Scientist: The site on the Brix domain of Xenopus laevis ribosome production factor 1 mixes aromatic and aliphatic side chains with charged ones. How does a nanobody cover the greasy parts without burying a charge unpaired?

The target is: PKILITTSDRPRGRSVRFTEQLSSIIPNSDVYYRRGLALKKIIPQCVSRDYTDLLVINEDRKVPNGLVLCHLPDGPTAHFKISNVRLRKEMKRKGKEPTEHKPEVILNNFTTRLGHSIGRMFASLYPHDPHFVGRQVATFHNQRDYIFFRYHRYLFKSEKKVGIQELGPRFTLKLRSLQKGTFD

The starting nanobody is: QLQLVESGGGLVQPGGSLRLSCAASGFTGNALLNAWVRQPHGKGLEYIAQILDYSSYTYYSDSVKGRFTISRDNAKNTLYLQMNSLKPEDTAMYYCAKSEMKGDELHFYKGQGTQVTVSS

Folding the sequences together gives this model.
Amino acid sequence: PKILITTSDRPRGRSVRFTEQLSSIIPNSDVYYRRGLALKKIIPQCVSRDYTDLLVINEDRKVPNGLVLCHLPDGPTAHFKISNVRLRKEMKRKGKEPTEHKPEVILNNFTTRLGHSIGRMFASLYPHDPHFVGRQVATFHNQRDYIFFRYHRYLFKSEKKVGIQELGPRFTLKLRSLQKGTFD
Amino acid sequence: QLQLVESGGGLVQPGGSLRLSCAASGFTGNALLNAWVRQPHGKGLEYIAQILDYSSYTYYSDSVKGRFTISRDNAKNTLYLQMNSLKPEDTAMYYCAKSEMKGDELHFYKGQGTQVTVSS
């Protein structure tokens, strides 16, 4: 997959940092700041450049508050509310930055018909060939109406001991709508 | 108590086959991350195969691709590794690894291992 990540027109610093950190943990993703250009005008350009998906990070009151995931060229499109964003420096346990290794992806508790649809949309953001040596894992945990995203690295420290370190960013999503087209 | 127990290892000639099993107990959900890792004597761990819960998606390292097959039986809470066309370089201690989400926290577990020796 090839992912374009963009924002609202004039994102503030926290939304910019979140967007760039999100791009660093989604392989083959590019950040583009649209500066007033309408999303409907961006989509044909994305399709012509072989982008498979478009992510839009919206903000309210200077913080990220929404995420739109649009599968190209013809949808589907899911709209989420974002809450509980924590950037890498806000992680309780300081660790090394994520590497460029492709992560393993875990989708937990996406068991309903809608859950399967949403889970497939998240899974399709990631390549099918993770780099095991990177030991990096992106997790999407579905609990009731909320999806909790985490990003970790794990290490086998000894034959009996497994260490786990949260790298970040982390955030929570709540599905607001799912539509079969783009921005109709 | 969460527990992973590997079995099925042993001595086999090159070209032979073995089927490893990993019995899991105490886990409360479907397997999220199910993996086989191996450690040749005196060397580091190598991740060799993974199966994801939601899509039956499987993943293999280049060293075993085409020869090994990972599978699972959720009713028996068991992970399998079918190893065909075994080579001396496959000699290692084999561990299963499994993750589980407890709330929003990821926990990762590994068994004690089962030895596979490929020698003529």
């Amino acid at each position: 997959p090839k992912i374009l990540i963009t924002t609202s027109d004039r994102p503030r610093g926290r939304s910019v940092r979140f967007t760039e950190q999100l791009s660093s943990i989604i392989p083959n993703s590019d950040v583009y700041y649209r500066r007033g250009l309408a999303l409907k005008k961006i989509i044909p350009q994305c399709v012509s450049r072989d982008y498979t998906d478009l992510l839009v990070i919206n903000e309210d009151r200077k913080v990220p508050n929404g995420l739109v995931l649009c599968h190209l060229p013809d949808g589907p499109t899911a709209h989420f509310k974002i809450s509980n964003v924590r950037l890498r420096k806000e992680m309780k346990r300081k660790g090394k930055e994520p590497t460029e290794h492709k992560p393993e992806v875990i989708l937990n508790n996406f068991t309903t018909r809608l859950g399967h649809s949403i889970g497939r949309m998240f899974a399709s953001l990631y390549p099918h060939d993770p780099h095991f040596v990177g030991r990096q894992v992106a997790t999407f945990h579905n609990q009731r109406d909320y999806i909790f995203f985490r990003y970790h690295r794990y290490l086998f420290k000894s034959e009996k001991k497994v260490g786990i370190q949260e790298l970040g960013p982390r955030f929570t999503l709540k599905l607001r709508s799912l539509q079969k087209g783009t921005f109709d | 108590q969460l527990q992973l127990v590997e079995s099925g290892g042993g001595l086999v000639q090159p070209g032979g086959s073995l089927r490893l099993s990993c019995a899991a107990s105490g886990f409360t959900g479907n397997a999220l991350l199910n993996a086989w890792v191996r450690q040749p004597h005196g060397k580091g761990l190598e991740y060799i195969a993974q199966i994801l819960d939601y899509s039956s998606y499987t993943y293999y390292s280049d060293s075993v691709k085409g020869r090994f097959t990972i599978s699972r039986d959720n009713a028996k809470n068991t992970l399998y590794l079918q190893m065909n066309s075994l080579k001396p370089e496959d000699t290692a201690m084999y561990y299963c690894a499994k993750s589980e989400m407890k709330g929003d926290e990821l926990h990762f577990y590994k068994g004690q291992g089962t030895q596979v020796t490929v020698s003529s």

Colleague: Every structure and binding outcome here is a computed estimate, and none has been measured. Each candidate is compared with its parent, the best design so far. Numbering is sequential along each chain, with no antibody scheme.

Scientist: Would Met101→Phe leave the nanobody binding any differently?

Colleague: Yes, it is predicted to bind more strongly. Methionine touches only target His141, whereas the ring also reaches Thr139 and Arg150, and the pose shifts. A broad, flat side chain probably covers this patch more fully. This candidate becomes the parent.

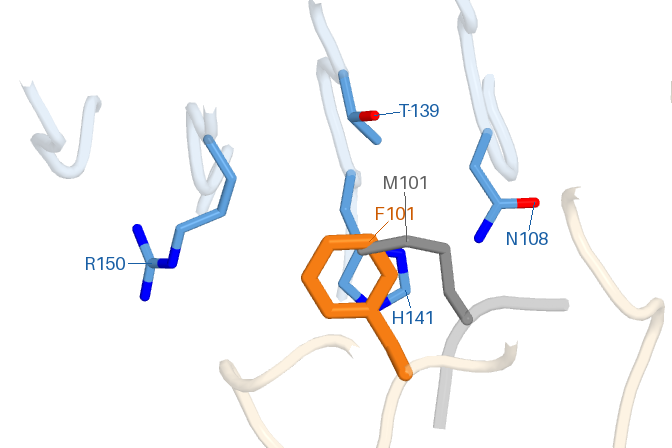
Met101→Phe, with the old side chain gray, the new one orange, and target Asn108, Thr139, His141 and Arg150 blue. The close-ups each come from a single predicted structure, whose polar contacts are dashed; some don't hold up in repeat predictions, and the text doesn't count them.

Scientist: Is the candidate with Asp53→Ile, Asp104→Glu and Phe108→Ile worse at binding than the parent?

Colleague: No, it is modelled as equivalent, so the parent stays. Position 53 has no steady contact either way. Binder Glu104 keeps the salt bridge to target Arg150 but loses the one to Arg170. The smaller Ile108 gives up target Val162 while holding the rest of that patch.

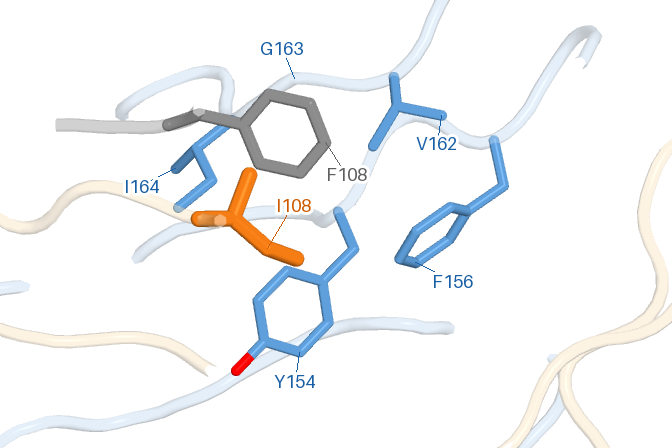
Phe108→Ile beside target Tyr154, Phe156, Val162 and Ile164.

Scientist: Would taking Asp104→Glu, Leu106→Pro and Phe108→Ile improve our hit?

Colleague: No, the prediction is a setback. Binder Glu104 again loses target Arg170, and Ile108 loses target Ile164. Proline keeps leucine's contacts with target His152 and Ile164, but its ring restricts the backbone and may strain the loop. That substitution isn't isolated, though.

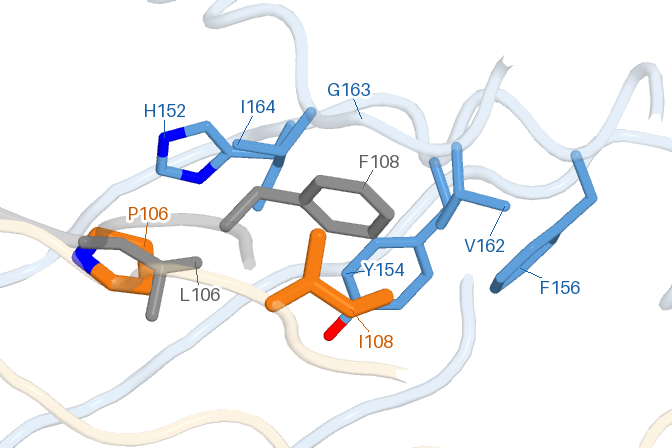
Phe108→Ile and Leu106→Pro with target His152, Tyr154, Phe156 and Ile164.

Scientist: Would I regret ordering Ser55→Pro, Tyr57→Arg and Phe108→Ile?

Colleague: No, binding is expected to improve, and all three carry forward. Where tyrosine has no steady partner, Arg57 lies against target His128 and hydrogen-bonds to it. Pro55 newly grazes target Leu107 and Ala123, while Ile108 lets go of target Phe156. Arginine's long, polar reach is a plausible contributor, but the credit belongs to the set.

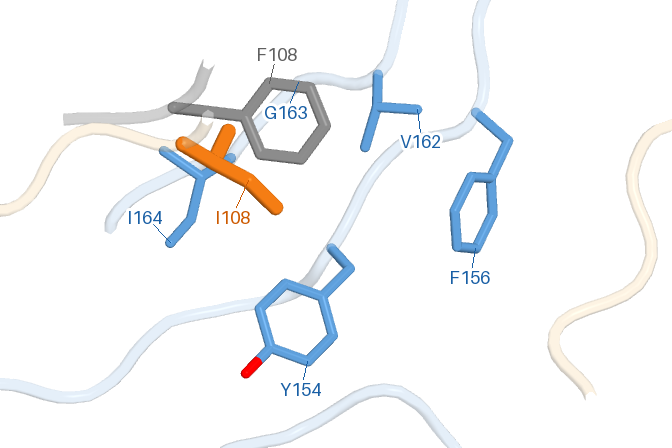
Phe108→Ile among target Tyr154, Phe156, Val162 and Ile164.

Scientist: Is binding preserved, improved or reduced following Gly103→Asp?

Colleague: Preserved, in the prediction. Glycine only brushes target His141 and Gln143, and aspartate finds no lasting partner as the pose shifts. There seems to be little contact to lose. The parent stays.

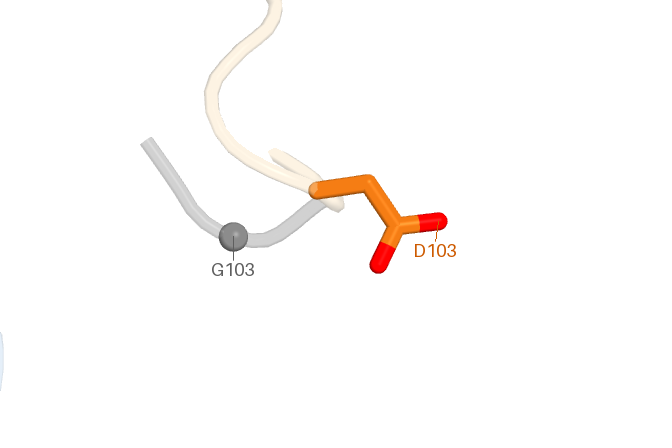
Gly103→Asp, with no target residue close enough to draw.

Scientist: What is the expected outcome of Leu33→Val, Gln50→Tyr and Tyr54→Ile?

Colleague: Likely comparable binding, so none is kept. Val33 loses target Tyr154. Tyr50 trades a hydrogen bond to target Glu104 for bonds to the target backbone at Val105 and Ile106. In a shifted pose, Ile54 leaves target Leu107 and Gly119 for Phe110 and His116. The gains and losses may cancel.

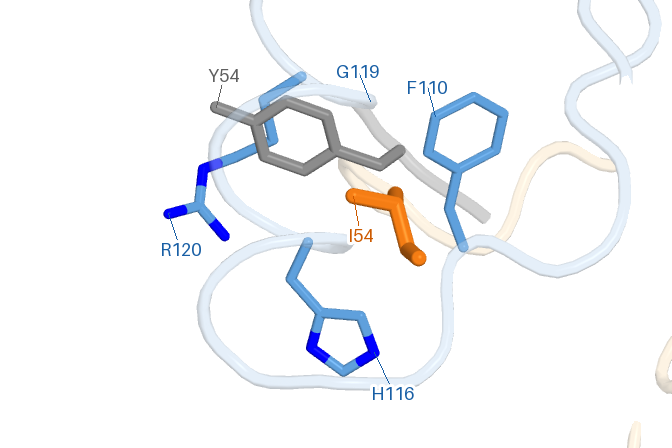
Tyr54→Ile, with the old binder laid onto the new pose, near target Phe110, His116, Gly119 and Arg120.

Scientist: Would Asp104→Gly, Leu106→Ile and His107→Lys make any difference to binding?

Colleague: Yes, predicted binding is far stronger, and this is the new parent. Gly104 gives up the salt bridges to target Arg150 and Arg170 but keeps its backbone hydrogen bond to Arg150. Binder Ile106 retains target His152 and Ile164 and adds Thr139 and Arg150. Position 107 has no steady contact before or after. Glycine's flexibility may let the branched isoleucine settle in, though their effects can't be separated.

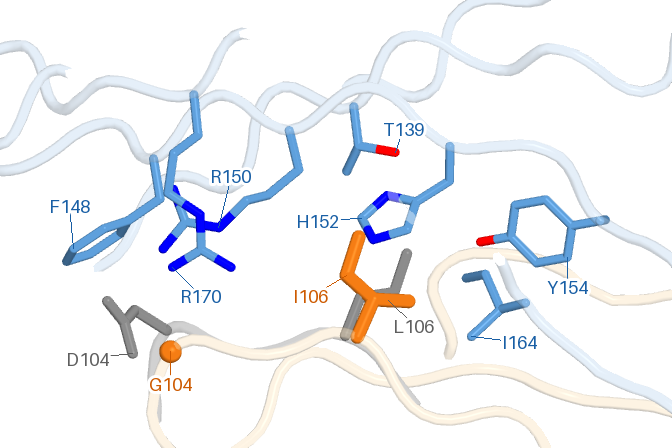
Leu106→Ile and Asp104→Gly with target Thr139, Arg150, His152, Ile164 and Arg170.

Scientist: Is the candidate with Ala31→His, Tyr59→Phe and Tyr109→Met a worse binder than that parent?

Colleague: Yes, it is computed to be worse. Lacking the hydroxyl, Phe59 keeps target Phe132 but loses Pro130. His31 only skims target Ile106 and Asn108, and Met109 loses a faint touch on target Val162. Hydrogen bonds from binder Gln50 and Ser99 also disappear, so the cause could be spread out.

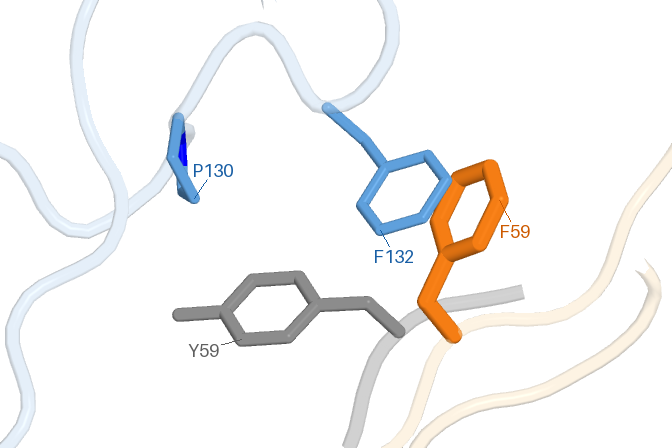
Tyr59→Phe beside target Pro130 and Phe132.

Scientist: Would swapping the parent for Ser99→Trp improve our hit?

Colleague: No, it is a large predicted setback. Serine hydrogen-bonds to target Tyr154. Tryptophan touches target Ile106, Tyr154 and Phe156 but loses that bond, while binder Leu33 comes off Tyr154 and binder Tyr47 comes off Phe156. I infer that the bulky ring crowds a spot suited to a small hydroxyl.

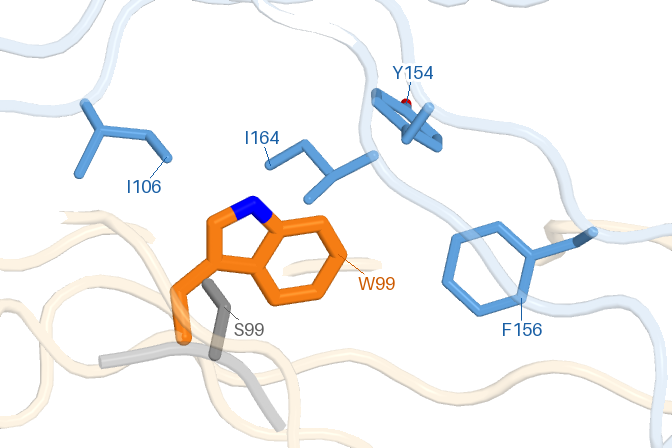
Ser99→Trp with target Ile106, Tyr154, Phe156 and Ile164.

Scientist: Is Glu105→Gln with Ile106→Tyr and Ile108→His an order I'd regret?

Colleague: Probably, as modelled binding gets far worse. Gln105 escapes the like charge of target Glu166 but forfeits a salt bridge to Arg170. Tyr106 gains a hydrogen bond to target Thr139, yet both it and His108 lose target Ile164. Polar rings may fit that greasy surface less well than isoleucines do.

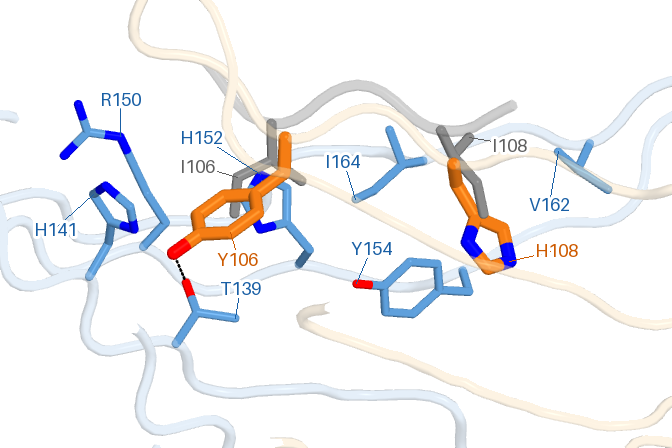
Ile106→Tyr and Ile108→His with target Thr139, His152, Tyr154 and Ile164.

Scientist: Do Asn30→Glu, Leu52→Ile and Asp53→Thr preserve, improve or reduce binding?

Colleague: They are predicted to preserve it, and the parent stays. Position 30 still just grazes target Asn108. Ile52 keeps target Ile106 and adds Glu104, while Thr53 loses light contacts around target Asn108. A conservative swap and changes at the fringe plausibly alter little.

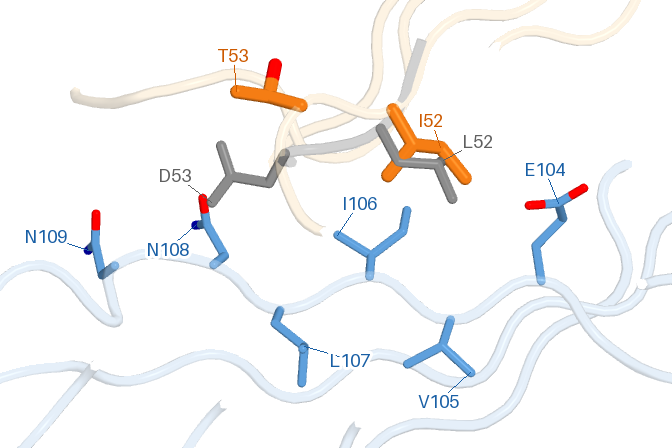
Leu52→Ile and Asp53→Thr along target residues Glu104 to Asn109.

Scientist: What should I expect from Gly104→Glu alone?

Colleague: Binding is predicted to be greatly impaired. Glutamate keeps the backbone bond to target Arg150 and adds a backbone bond and a salt bridge to Arg170, so its own contacts don't explain the drop. The pose shifts, however, and binder Leu33, Val37 and Tyr47 lose target Tyr154, Phe156 and Arg135, respectively.

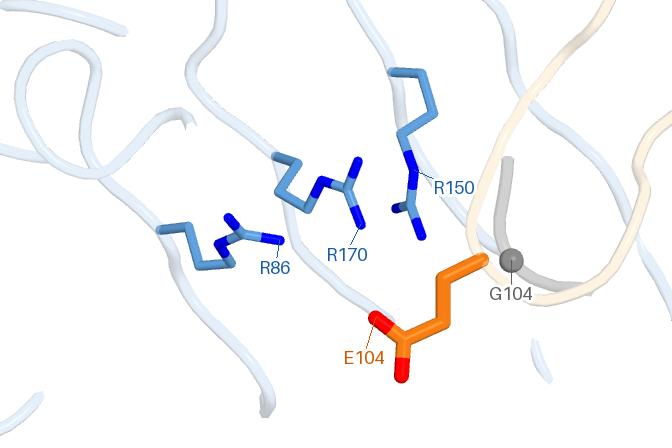
Gly104→Glu near target Arg86, Arg150 and Arg170.

Scientist: Would Asn30→Glu, Gly104→Glu and Ile108→Leu together bind any differently from the parent?

Colleague: No, essentially no differently in the model, and they aren't kept. Glu30 now hydrogen-bonds to target Asn108 and the backbone of Asn109. Binder Glu104 rests on target Phe148 and keeps the bond to Arg150, while Leu108 exchanges target Val162 for Phe156. So glutamate at 104 is tolerated in this company, perhaps because the pose holds.

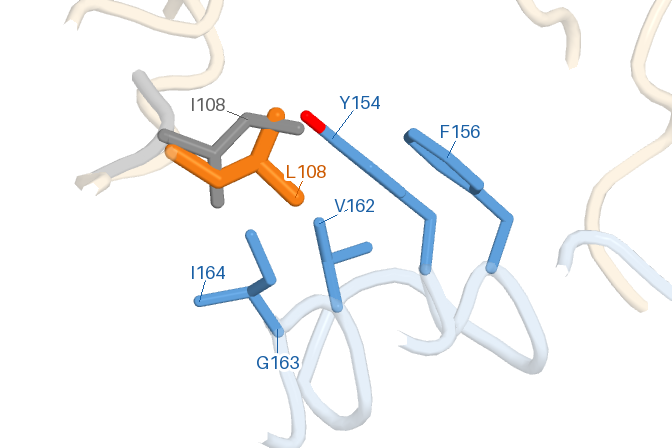
Ile108→Leu beside target Tyr154, Phe156, Val162 and Ile164.

Scientist: Is the candidate with Asn30→Glu, Asp53→Val and Ile106→Val worse than the parent?

Colleague: No, its computed binding is equivalent, and the parent stands. Glu30 meets target His141, and Val53 has no steady partner. Binder Val106 loses target Thr139 but holds Arg150, His152 and Ile164, suggesting that a shorter branched side chain can suffice.

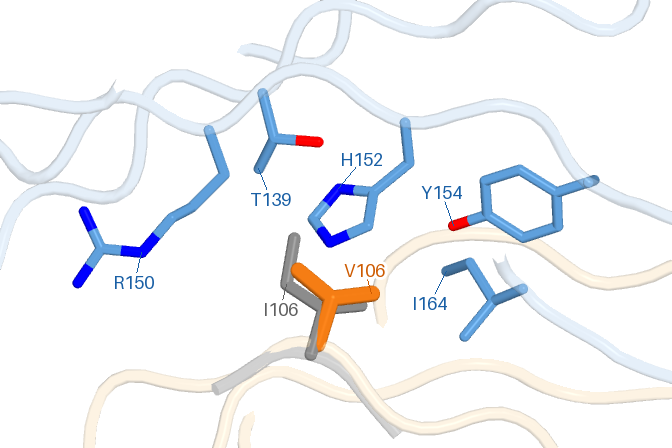
Ile106→Val with target Thr139, Arg150, His152 and Ile164.

Scientist: Would moving to Ile108→Met improve our hit?

Colleague: No, it is a predicted setback. Methionine keeps target Tyr154, Val162 and Ile164 but loses Gly163. Elsewhere, binder Val37 leaves target Phe156, and binder Gln50 loses its bond to target Glu104. A flexible, unbranched chain may fill this spot less snugly.

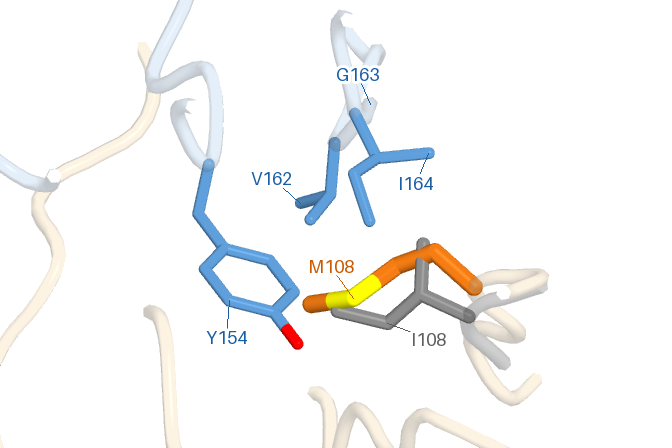
Ile108→Met against target Tyr154, Val162, Gly163 and Ile164.

Scientist: Would I regret ordering Asn30→Glu by itself?

Colleague: Not really, since expected binding is unchanged. The side chain goes from brushing target Asn108 to resting on His141, with no salt bridge for its new charge. The parent stays.

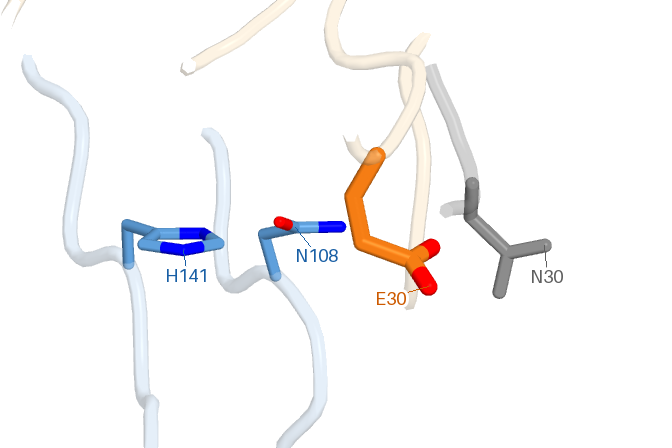
Asn30→Glu near target Asn108 and His141.

Scientist: Which design comes out best overall?

Colleague: The one carrying Ser55→Pro, Tyr57→Arg, Met101→Phe, Asp104→Gly, Leu106→Ile, His107→Lys and Phe108→Ile. It is predicted to bind far better than the start, with a confidently modelled interface.

Its sequence is: QLQLVESGGGLVQPGGSLRLSCAASGFTGNALLNAWVRQPHGKGLEYIAQILDYPSRTYYSDSVKGRFTISRDNAKNTLYLQMNSLKPEDTAMYYCAKSEFKGGEIKIYKGQGTQVTVSS

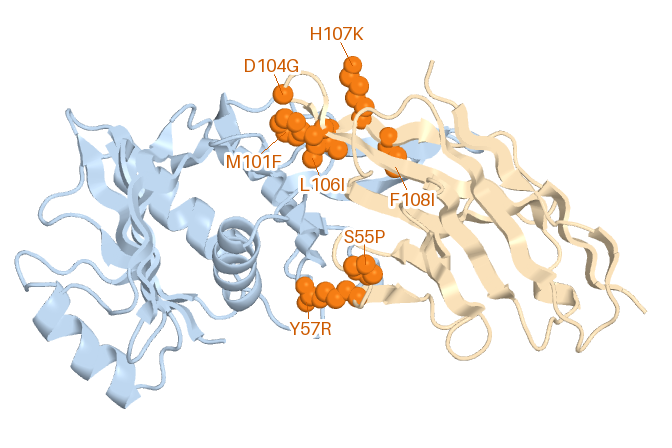
The final complex, with the target pale blue, the binder pale orange, and side chains that differ from the start as orange spheres.

Scientist: So what does this target want from a binder?

Colleague: The predictions favor close hydrophobic packing across its strands. That means an aromatic ring at binder 101, against target His141 and Arg150, and branched aliphatic side chains at binder 106 and 108, over target His152, Tyr154 and Ile164. They favor a small hydrogen-bonding residue at binder 99, and glycine at 104, where a backbone bond to target Arg150 appears sufficient without salt bridges.

Around that core, the best design has binder Val37, Leu45 and Tyr47 on target Phe156, binder Tyr59 on target Pro130 and Phe132, and binder Gln50 and Glu105 paired with target Glu104 and Arg170. Binder positions 30, 53 and 103 look tolerant.

The predictions disfavor tryptophan at binder 99, methionine at 108, and glutamate alone in place of Gly104. Proline or tyrosine at 106 and histidine at 108 are also suspect, although each appears only alongside other substitutions.